Interviewer: A glutamine sits in a short loop between two strands of our target, a bacterial DUF2283 domain-containing protein. The target reads: MNISYDKQADAMYIRFQEDKVEKTIKIQEGIIIDINSNGNLLGIELLDVSLKMPLESLSHIGFDFPIEKHKTLTSA

The starting nanobody, numbered sequentially rather than by an antibody scheme, reads: QVQLVESGGGLVQAGASLRLSCAASGSDSNASVVSVGWYRQAPGKQRELVAAITDRSGRTNYADSVKGRFTISRDRAKNMVYLQMNSLKPEDTAVYYCNFVLRVHGGFEKSWGQGTQVTVSS

Predicted starting complex, target first:
Amino acid sequence: MNISYDKQADAMYIRFQEDKVEKTIKIQEGIIIDINSNGNLLGIELLDVSLKMPLESLSHIGFDFPIEKHKTLTSA
Amino acid sequence: QVQLVESGGGLVQAGASLRLSCAASGSDSNASVVSVGWYRQAPGKQRELVAAITDRSGRTNYADSVKGRFTISRDRAKNMVYLQMNSLKPEDTAVYYCNFVLRVHGGFEKSWGQGTQVTVSS
């Protein structure tokens, strides 16, 4: 997962995976998603980021993954 | 790919006005453009942002040194970007570069022109 911010554009891109973009969908004003041919999420583009959040919030990113509890379950 | 060609530079006297133009060409520019702008680089100095405008919202951003004197604009139909420079000062002397910020998979990419010289004499 990669997060980039361009100060000139006041725009952020959150990349979840590398693949060819099949479709770009505007969810709402300044929130756009990229999906591949299988409908899988590739990335999210945020525009006018400074109008949507304090830029200081970008200095602190928490990432919480749940710990697998029941390892006897198959992942397939 | 986007190709950018600047024009409109030249030698002018302090207090004069000048209008820079940037012609954009190539495929895919409409779907990918996030921001357009102008940078400048004076001899011995780093390239600095002068003016930018966001593609979607049209919000402008100017360097403090040019606020109130310079105006960026864009003509989407002609795929042109302009910089109107009024009340020019010798300190504005630099090579001016047009810039497009393009959305690419995994982030943003900047495309640059070759630059146009602006010289302001006292």

What are we judging from?

Designer: Structures and outcomes alike are computed, with nothing measured. The starting nanobody, our working design for now, has no reliably placed binding position.

Interviewer: Suppose it acquires Ser35Asn in CDR1. Which way does binding move?

Designer: Probably nowhere, by the prediction. The amide offers more hydrogen-bonding options than the hydroxyl, but the complex stays uncertain. Ser35 remains.

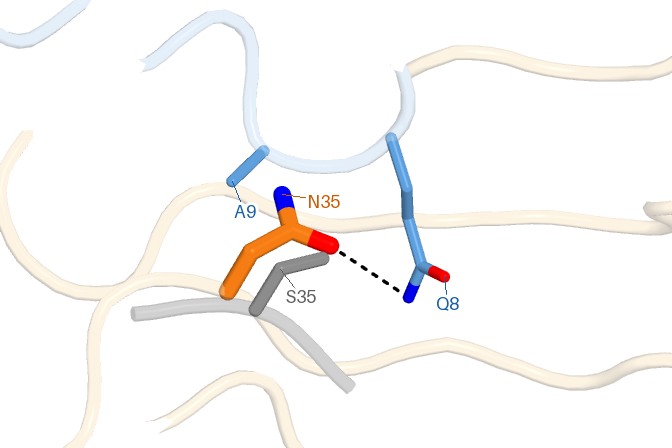
Ser35Asn near target Gln8 and Ala9, with the old side chain gray, the new one orange and target residues blue. Dashes in these pictures mark polar contacts in a single prediction; only those that persist from model to model count as bonds in the text.

Interviewer: Claim: Arg56Lys in CDR2, with Asn99Gln and Phe108Ile in CDR3, makes a better binder. Agree?

Designer: Disagree; it is predicted to be about equal. Each mutation keeps its broad character, whether positive, polar or hydrophobic, and no dependable arrangement emerges. None is kept.

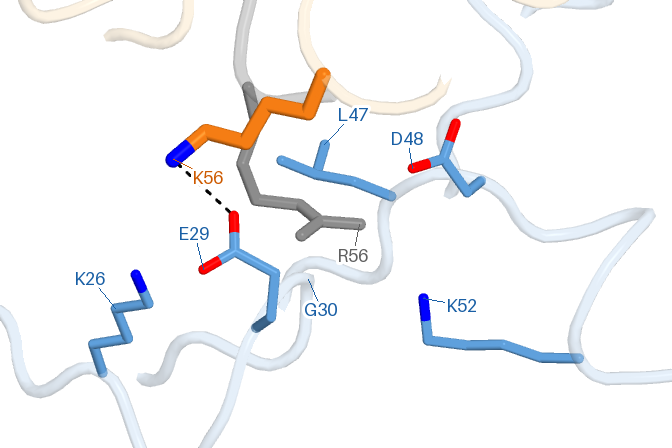
Arg56Lys near target Glu29, Leu47 and Asp48.

Interviewer: With Arg103Tyr in CDR3, stronger or weaker?

Designer: Neither; the computed binding is comparable. Trading a positive charge for an aromatic ring leaves the placement unresolved, so Arg103 stays.

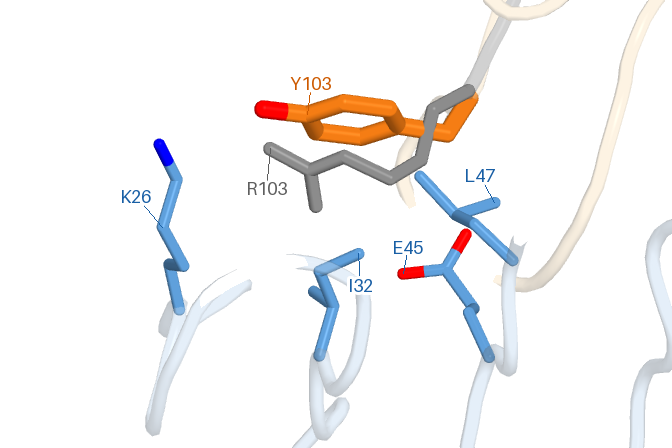
Arg103Tyr near target Ile32, Glu45 and Leu47, with the old binder laid onto the new pose.

Interviewer: Ser35Asn, Ser57Leu and Gly107Ala, one in each CDR: good idea or bad?

Designer: Bad; predicted binding drops. All three add bulk, but there are no trustworthy contacts to explain the loss. We discard the set.

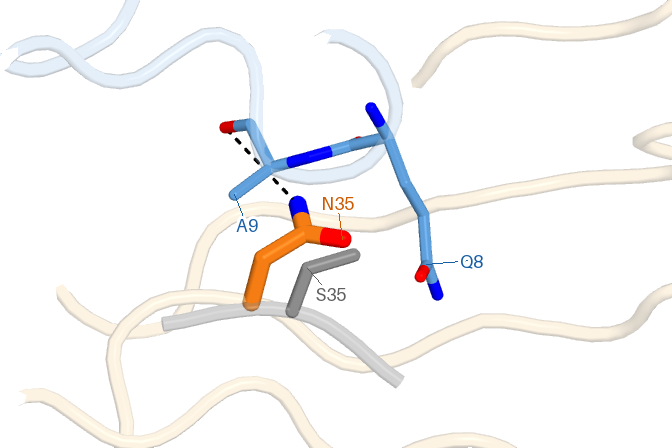
Ser35Asn near target Gln8 and Ala9.

Interviewer: Where would Thr54Val in CDR2 take binding?

Designer: It is expected to stay flat. A methyl replaces the hydroxyl with little change of shape, and the nanobody still has no clear seat. Thr54 stays.

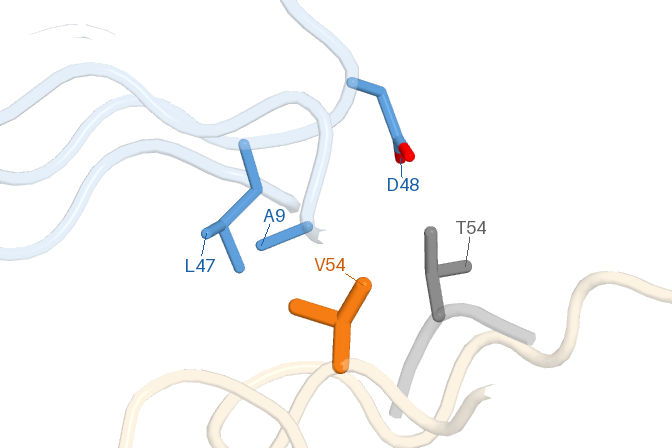
Thr54Val near target Ala9, Leu47 and Asp48.

Interviewer: Would you agree that Val34Leu in CDR1 binds better?

Designer: Yes, it is predicted to. The complex now takes a credible shape, with Leu34 resting against target Leu47. The longer hydrophobic side chain plausibly reaches a surface that valine cannot. Leu34 enters the working design.

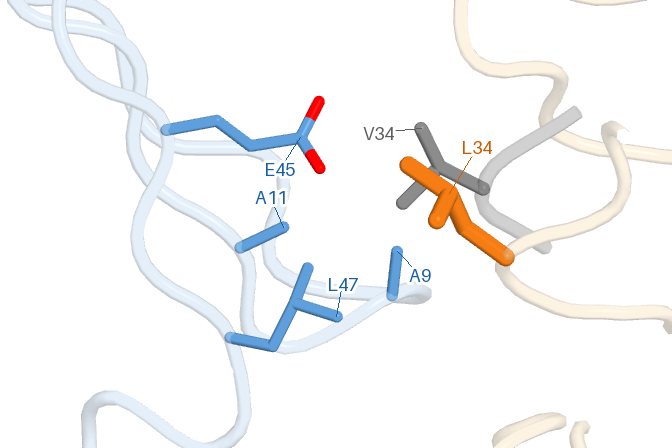
Val34Leu near target Ala9, Ala11, Glu45 and Leu47.

Interviewer: Does the same swap nearby, Val36Leu, give a stronger or weaker binder?

Designer: The two are modelled as comparable. Either side chain only grazes target Gln8, so the extra carbon seems to find nothing useful. We keep Val36.

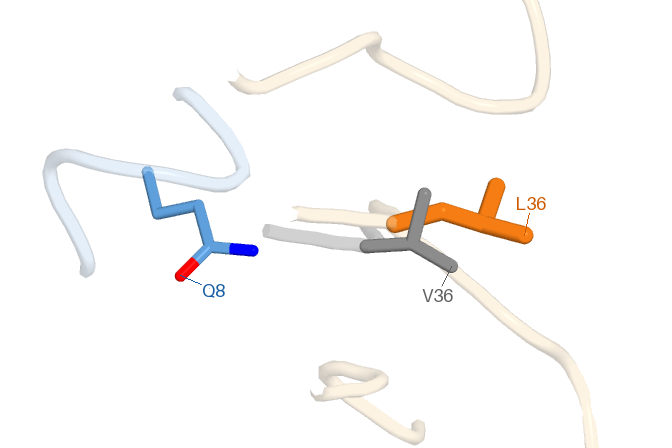
Val36Leu beside target Gln8.

Interviewer: Is Arg103His with Gly107Tyr, both in CDR3, a good idea?

Designer: Yes, predicted affinity rises, and both are carried forward. His103 replaces arginine's salt bridge to target Glu45 with a hydrogen bond and also lies against target Tyr13. Gly107 only brushes those two residues, whereas Tyr107 leans on target Arg15 and hydrogen-bonds to Glu18.

The interface shifts too. Binder Leu34 moves from target Leu47 to Ala9, binder Phe108 leaves Glu45 and gains Ser4 and Tyr5, and binder His105 loses its packing on Val21. The gain belongs to the pair.

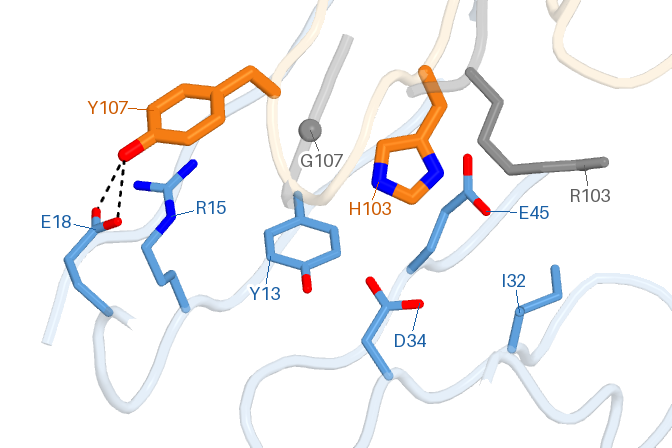
Arg103His and Gly107Tyr among target Tyr13, Arg15, Glu18 and Glu45.

Interviewer: Imagine adding Leu34Met in CDR1 and Val101Arg in CDR3. Up or down?

Designer: Far down in the prediction, and the placement becomes unreliable. In the working design, Leu34 meets target Ala9 while Val101 nestles against Asp6, Gln8 and Ala9. A long, charged arginine may not fit that snug spot, though methionine could share the blame. Neither stays.

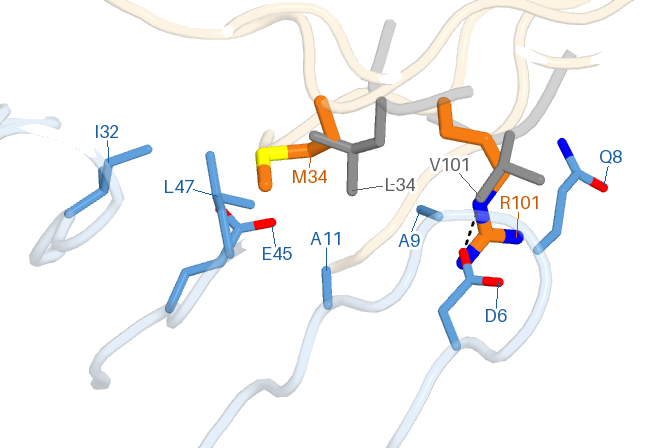
Leu34Met and Val101Arg near target Asp6, Gln8 and Ala9.

Interviewer: Claim: Arg59Tyr in CDR2 with Phe108Ser in CDR3 improves binding.

Designer: Disagree; it is predicted to bind far worse, again without a well-defined complex. Arg59 forms salt bridges with target Asp10 and Asp48 and lies against Leu51. Phe108 covers target Ser4, Tyr5, Asp6, Ala11, Met12 and Tyr13. Tyrosine cannot supply the charge, nor serine the broad ring. Either loss could matter, and we keep both originals.

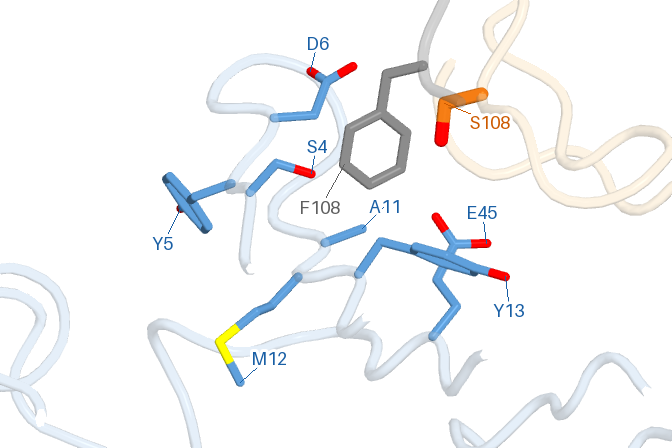
Phe108Ser against target Ser4, Tyr5, Asp6, Ala11, Met12 and Tyr13.

Interviewer: Take Arg56Ser in CDR2 with His105Asn and Gly106Gln in CDR3. Stronger or weaker?

Designer: Stronger, as computed, so all three join the working design. Position 56 gives up a salt bridge with target Glu29, while the serine touches Leu47 and hydrogen-bonds to Asp48. Asn105 skims target Val21, as histidine does, and also Asp34.

Gln106 keeps glycine's backbone hydrogen bond to target Arg15. It adds packing against Tyr13, Arg15 and Val21, and hydrogen bonds to Tyr13 and the backbone of Gln17, Asp19 and Leu42. An amide suits such a site because it both donates and accepts hydrogen bonds. Meanwhile, binder Lys110 loses its salt bridge to target Asp6. The glutamine's network is an appealing explanation, but this step cannot separate the mutations.

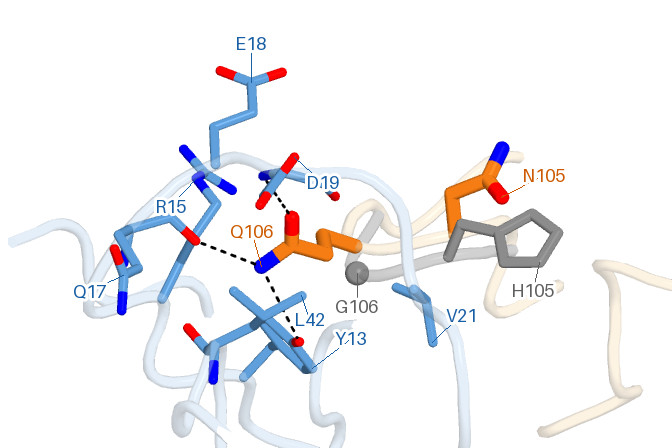
Gly106Gln and His105Asn near target Tyr13, Arg15, Gln17, Asp19, Val21 and Leu42.

Interviewer: Ser35Glu in CDR1: good or bad for binding?

Designer: Bad; predicted binding falls sharply. Like serine, glutamate hydrogen-bonds to target Gln8 and contacts Gln8 and Ala9. But binder Ala52 loses its hold on Gln8, and Val101 on Asp6. My inference is that the larger, charged group disturbs the fit around this loop. Ser35 stays.

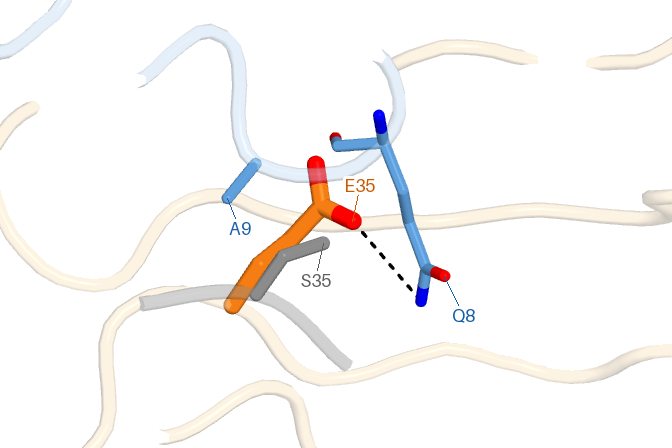
Ser35Glu beside target Gln8 and Ala9.

Interviewer: If the working design acquires Ser56Asp, which way does it go?

Designer: Predicted binding stays about level. Aspartate still touches target Leu47, but loses the hydrogen bond to Asp48 and sits near the like charges of Glu29 and Asp48. The contacts don't explain why that costs so little. We keep serine.

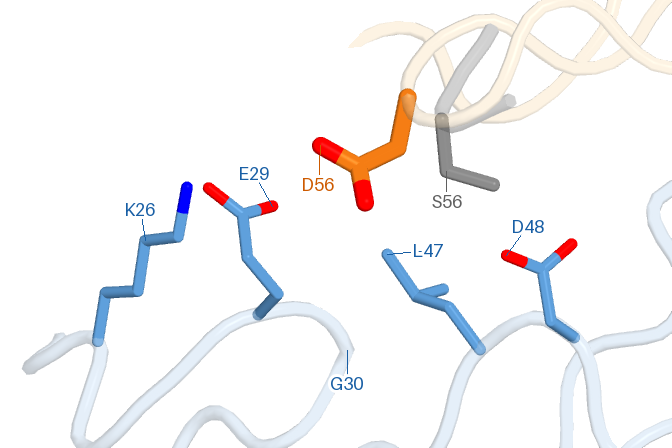
Ser56Asp near target Glu29, Leu47 and Asp48.

Interviewer: Claim: Val36Leu makes a better binder in this newer setting.

Designer: Disagree; it is modelled as about equal. Both side chains remain at the fringe of target Gln8. Binder Ser56 loses its contacts with target Leu47 and Asp48, another hint that those are dispensable. Val36 stays.

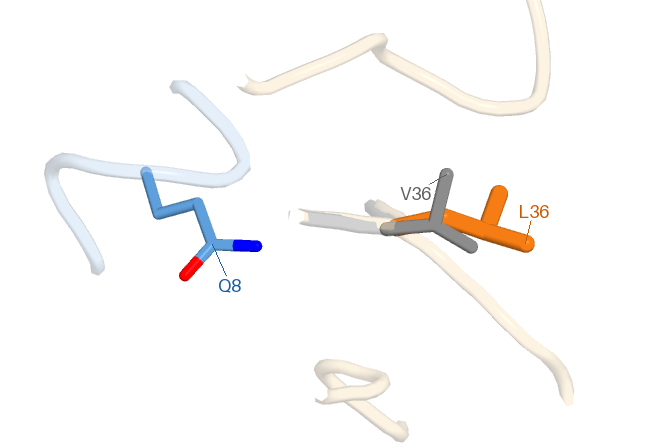
Val36Leu next to target Gln8.

Interviewer: Would His103Arg, restoring the original residue, be stronger or weaker?

Designer: Stronger, by the prediction, and we adopt it. Both residues lie against target Tyr13 and Glu45, but histidine's hydrogen bond to Glu45 gives way to salt bridges with target Asp34 and Glu45. Arginine's reach and dependable positive charge seem to suit that acidic pair. Because this mutation comes alone, it also cautions against crediting histidine for the earlier paired gain.

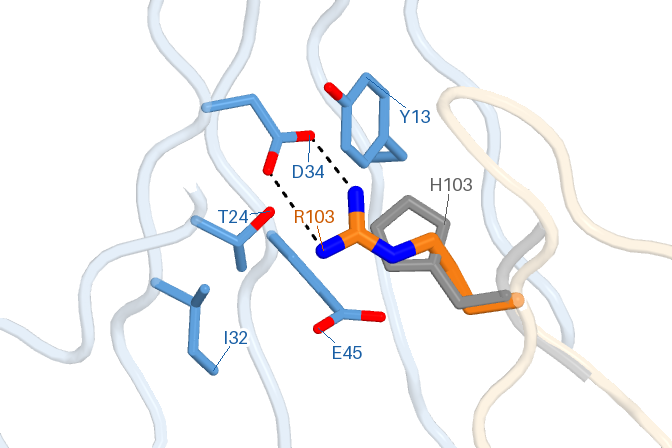
His103Arg near target Tyr13, Asp34 and Glu45.

Interviewer: Is Ser57Gly in CDR2 a good idea?

Designer: Neither good nor bad; computed binding holds steady. Serine's hydrogen bond to target Asp48 disappears, and glycine makes no lasting contact. Perhaps water replaces that bond cheaply. Ser57 remains.

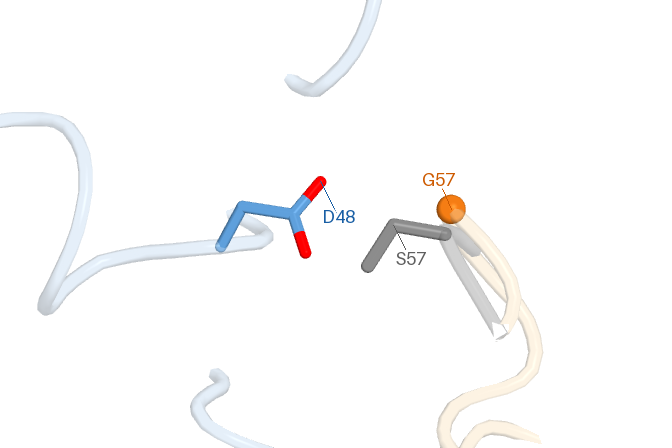
Ser57Gly beside target Asp48.

Interviewer: And where would Arg103Glu with Tyr107Gly send binding?

Designer: Steeply downward, the prediction says. Glu103 still touches target Glu45, but like charges now meet and both salt bridges are gone. Gly107 gives up tyrosine's contacts with target Arg15 and Glu18, merely brushing Tyr13. Binder Leu34 and Thr54 also leave target Ala9, and Gln106 loses its backbone bond to Arg15, although Lys110 gains a hydrogen bond to Gln8. Repulsion and lost packing may both contribute. Neither mutation is kept.

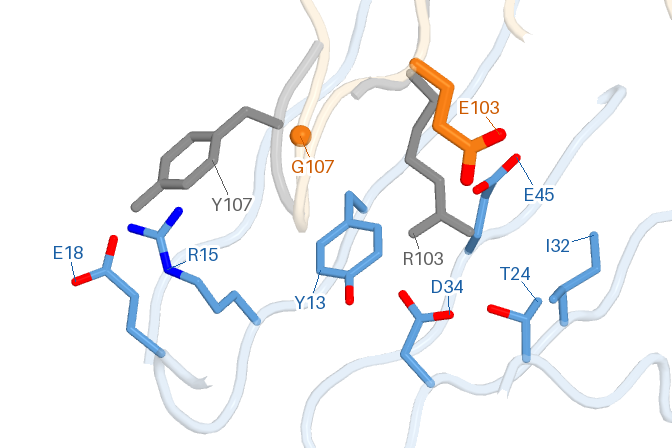
Arg103Glu and Tyr107Gly among target Tyr13, Arg15, Glu18, Asp34 and Glu45.

Interviewer: Claim: Leu34Ser, Ser35Met and Arg103Leu together beat the working design.

Designer: Disagree; predicted binding is far worse. Binder Ser34 trades packing on target Ala9 for a hydrogen bond to Glu45. Met35 still contacts target Gln8 and Ala9 but loses the bond to Gln8. Leu103 lies against target Tyr13 and Glu45 with no charge to form salt bridges. Binder Tyr39 and Ala52 stop packing against target Gln8, and Thr54 against Ala9, while Lys110 gains a hydrogen bond to Gln8. No single mutation can be blamed, and we drop all three.

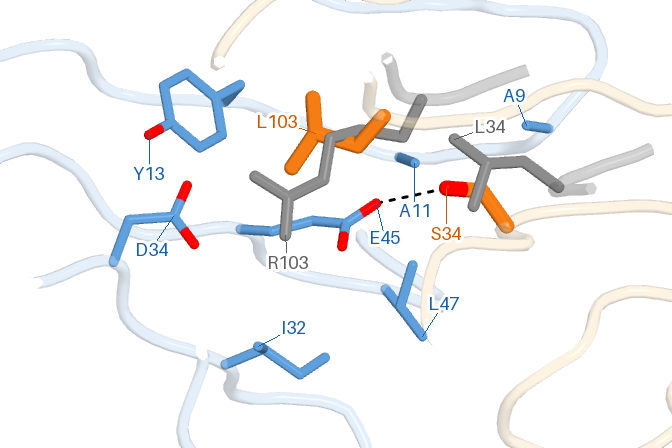
Arg103Leu and Leu34Ser near target Ala9, Tyr13, Asp34 and Glu45.

Interviewer: Which design comes out best overall?

Designer: The one carrying Val34Leu, Arg56Ser, His105Asn, Gly106Gln and Gly107Tyr, with Arg103 restored. It is predicted to bind far better than the start, through a confidently modelled interface. It reads: QVQLVESGGGLVQAGASLRLSCAASGSDSNASVLSVGWYRQAPGKQRELVAAITDSSGRTNYADSVKGRFTISRDRAKNMVYLQMNSLKPEDTAVYYCNFVLRVNQYFEKSWGQGTQVTVSS

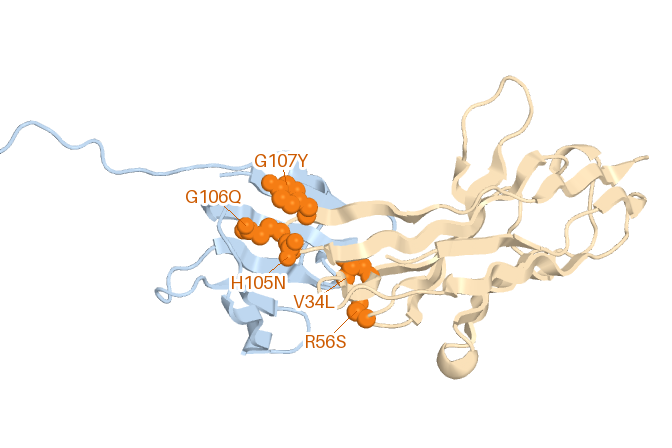
The whole final complex, with the target pale blue, the binder pale orange and side chains that differ from the start as orange spheres.

Interviewer: So what does this target want from a binder?

Designer: The predictions favor a close fit around its Gln8 and Ala9 loop. Binder Ser35, Asn99 and framework Tyr39 hydrogen-bond to the glutamine, while Leu34, Ala52, Thr54 and Val101 pack around the loop. They also favor positive charge facing its acids: binder Arg103 at target Asp34 and Glu45, Arg59 at Asp10 and Asp48, and Lys110 at Asp6. In CDR3, the best design has an aromatic Phe108 across the target's first strands, an amide at 106 reaching its backbone, and Tyr107 against its Arg15 and Glu18.

Leucine at 34 and arginine at 103 have the clearest support, since each improves predicted binding alone. Binder positions 36, 56 and 57 tolerate the single mutations tried. The predictions argue against glutamate at 35, and against combinations that crowd position 101, remove the charge at 59 or 103, or strip the rings from 107 or 108.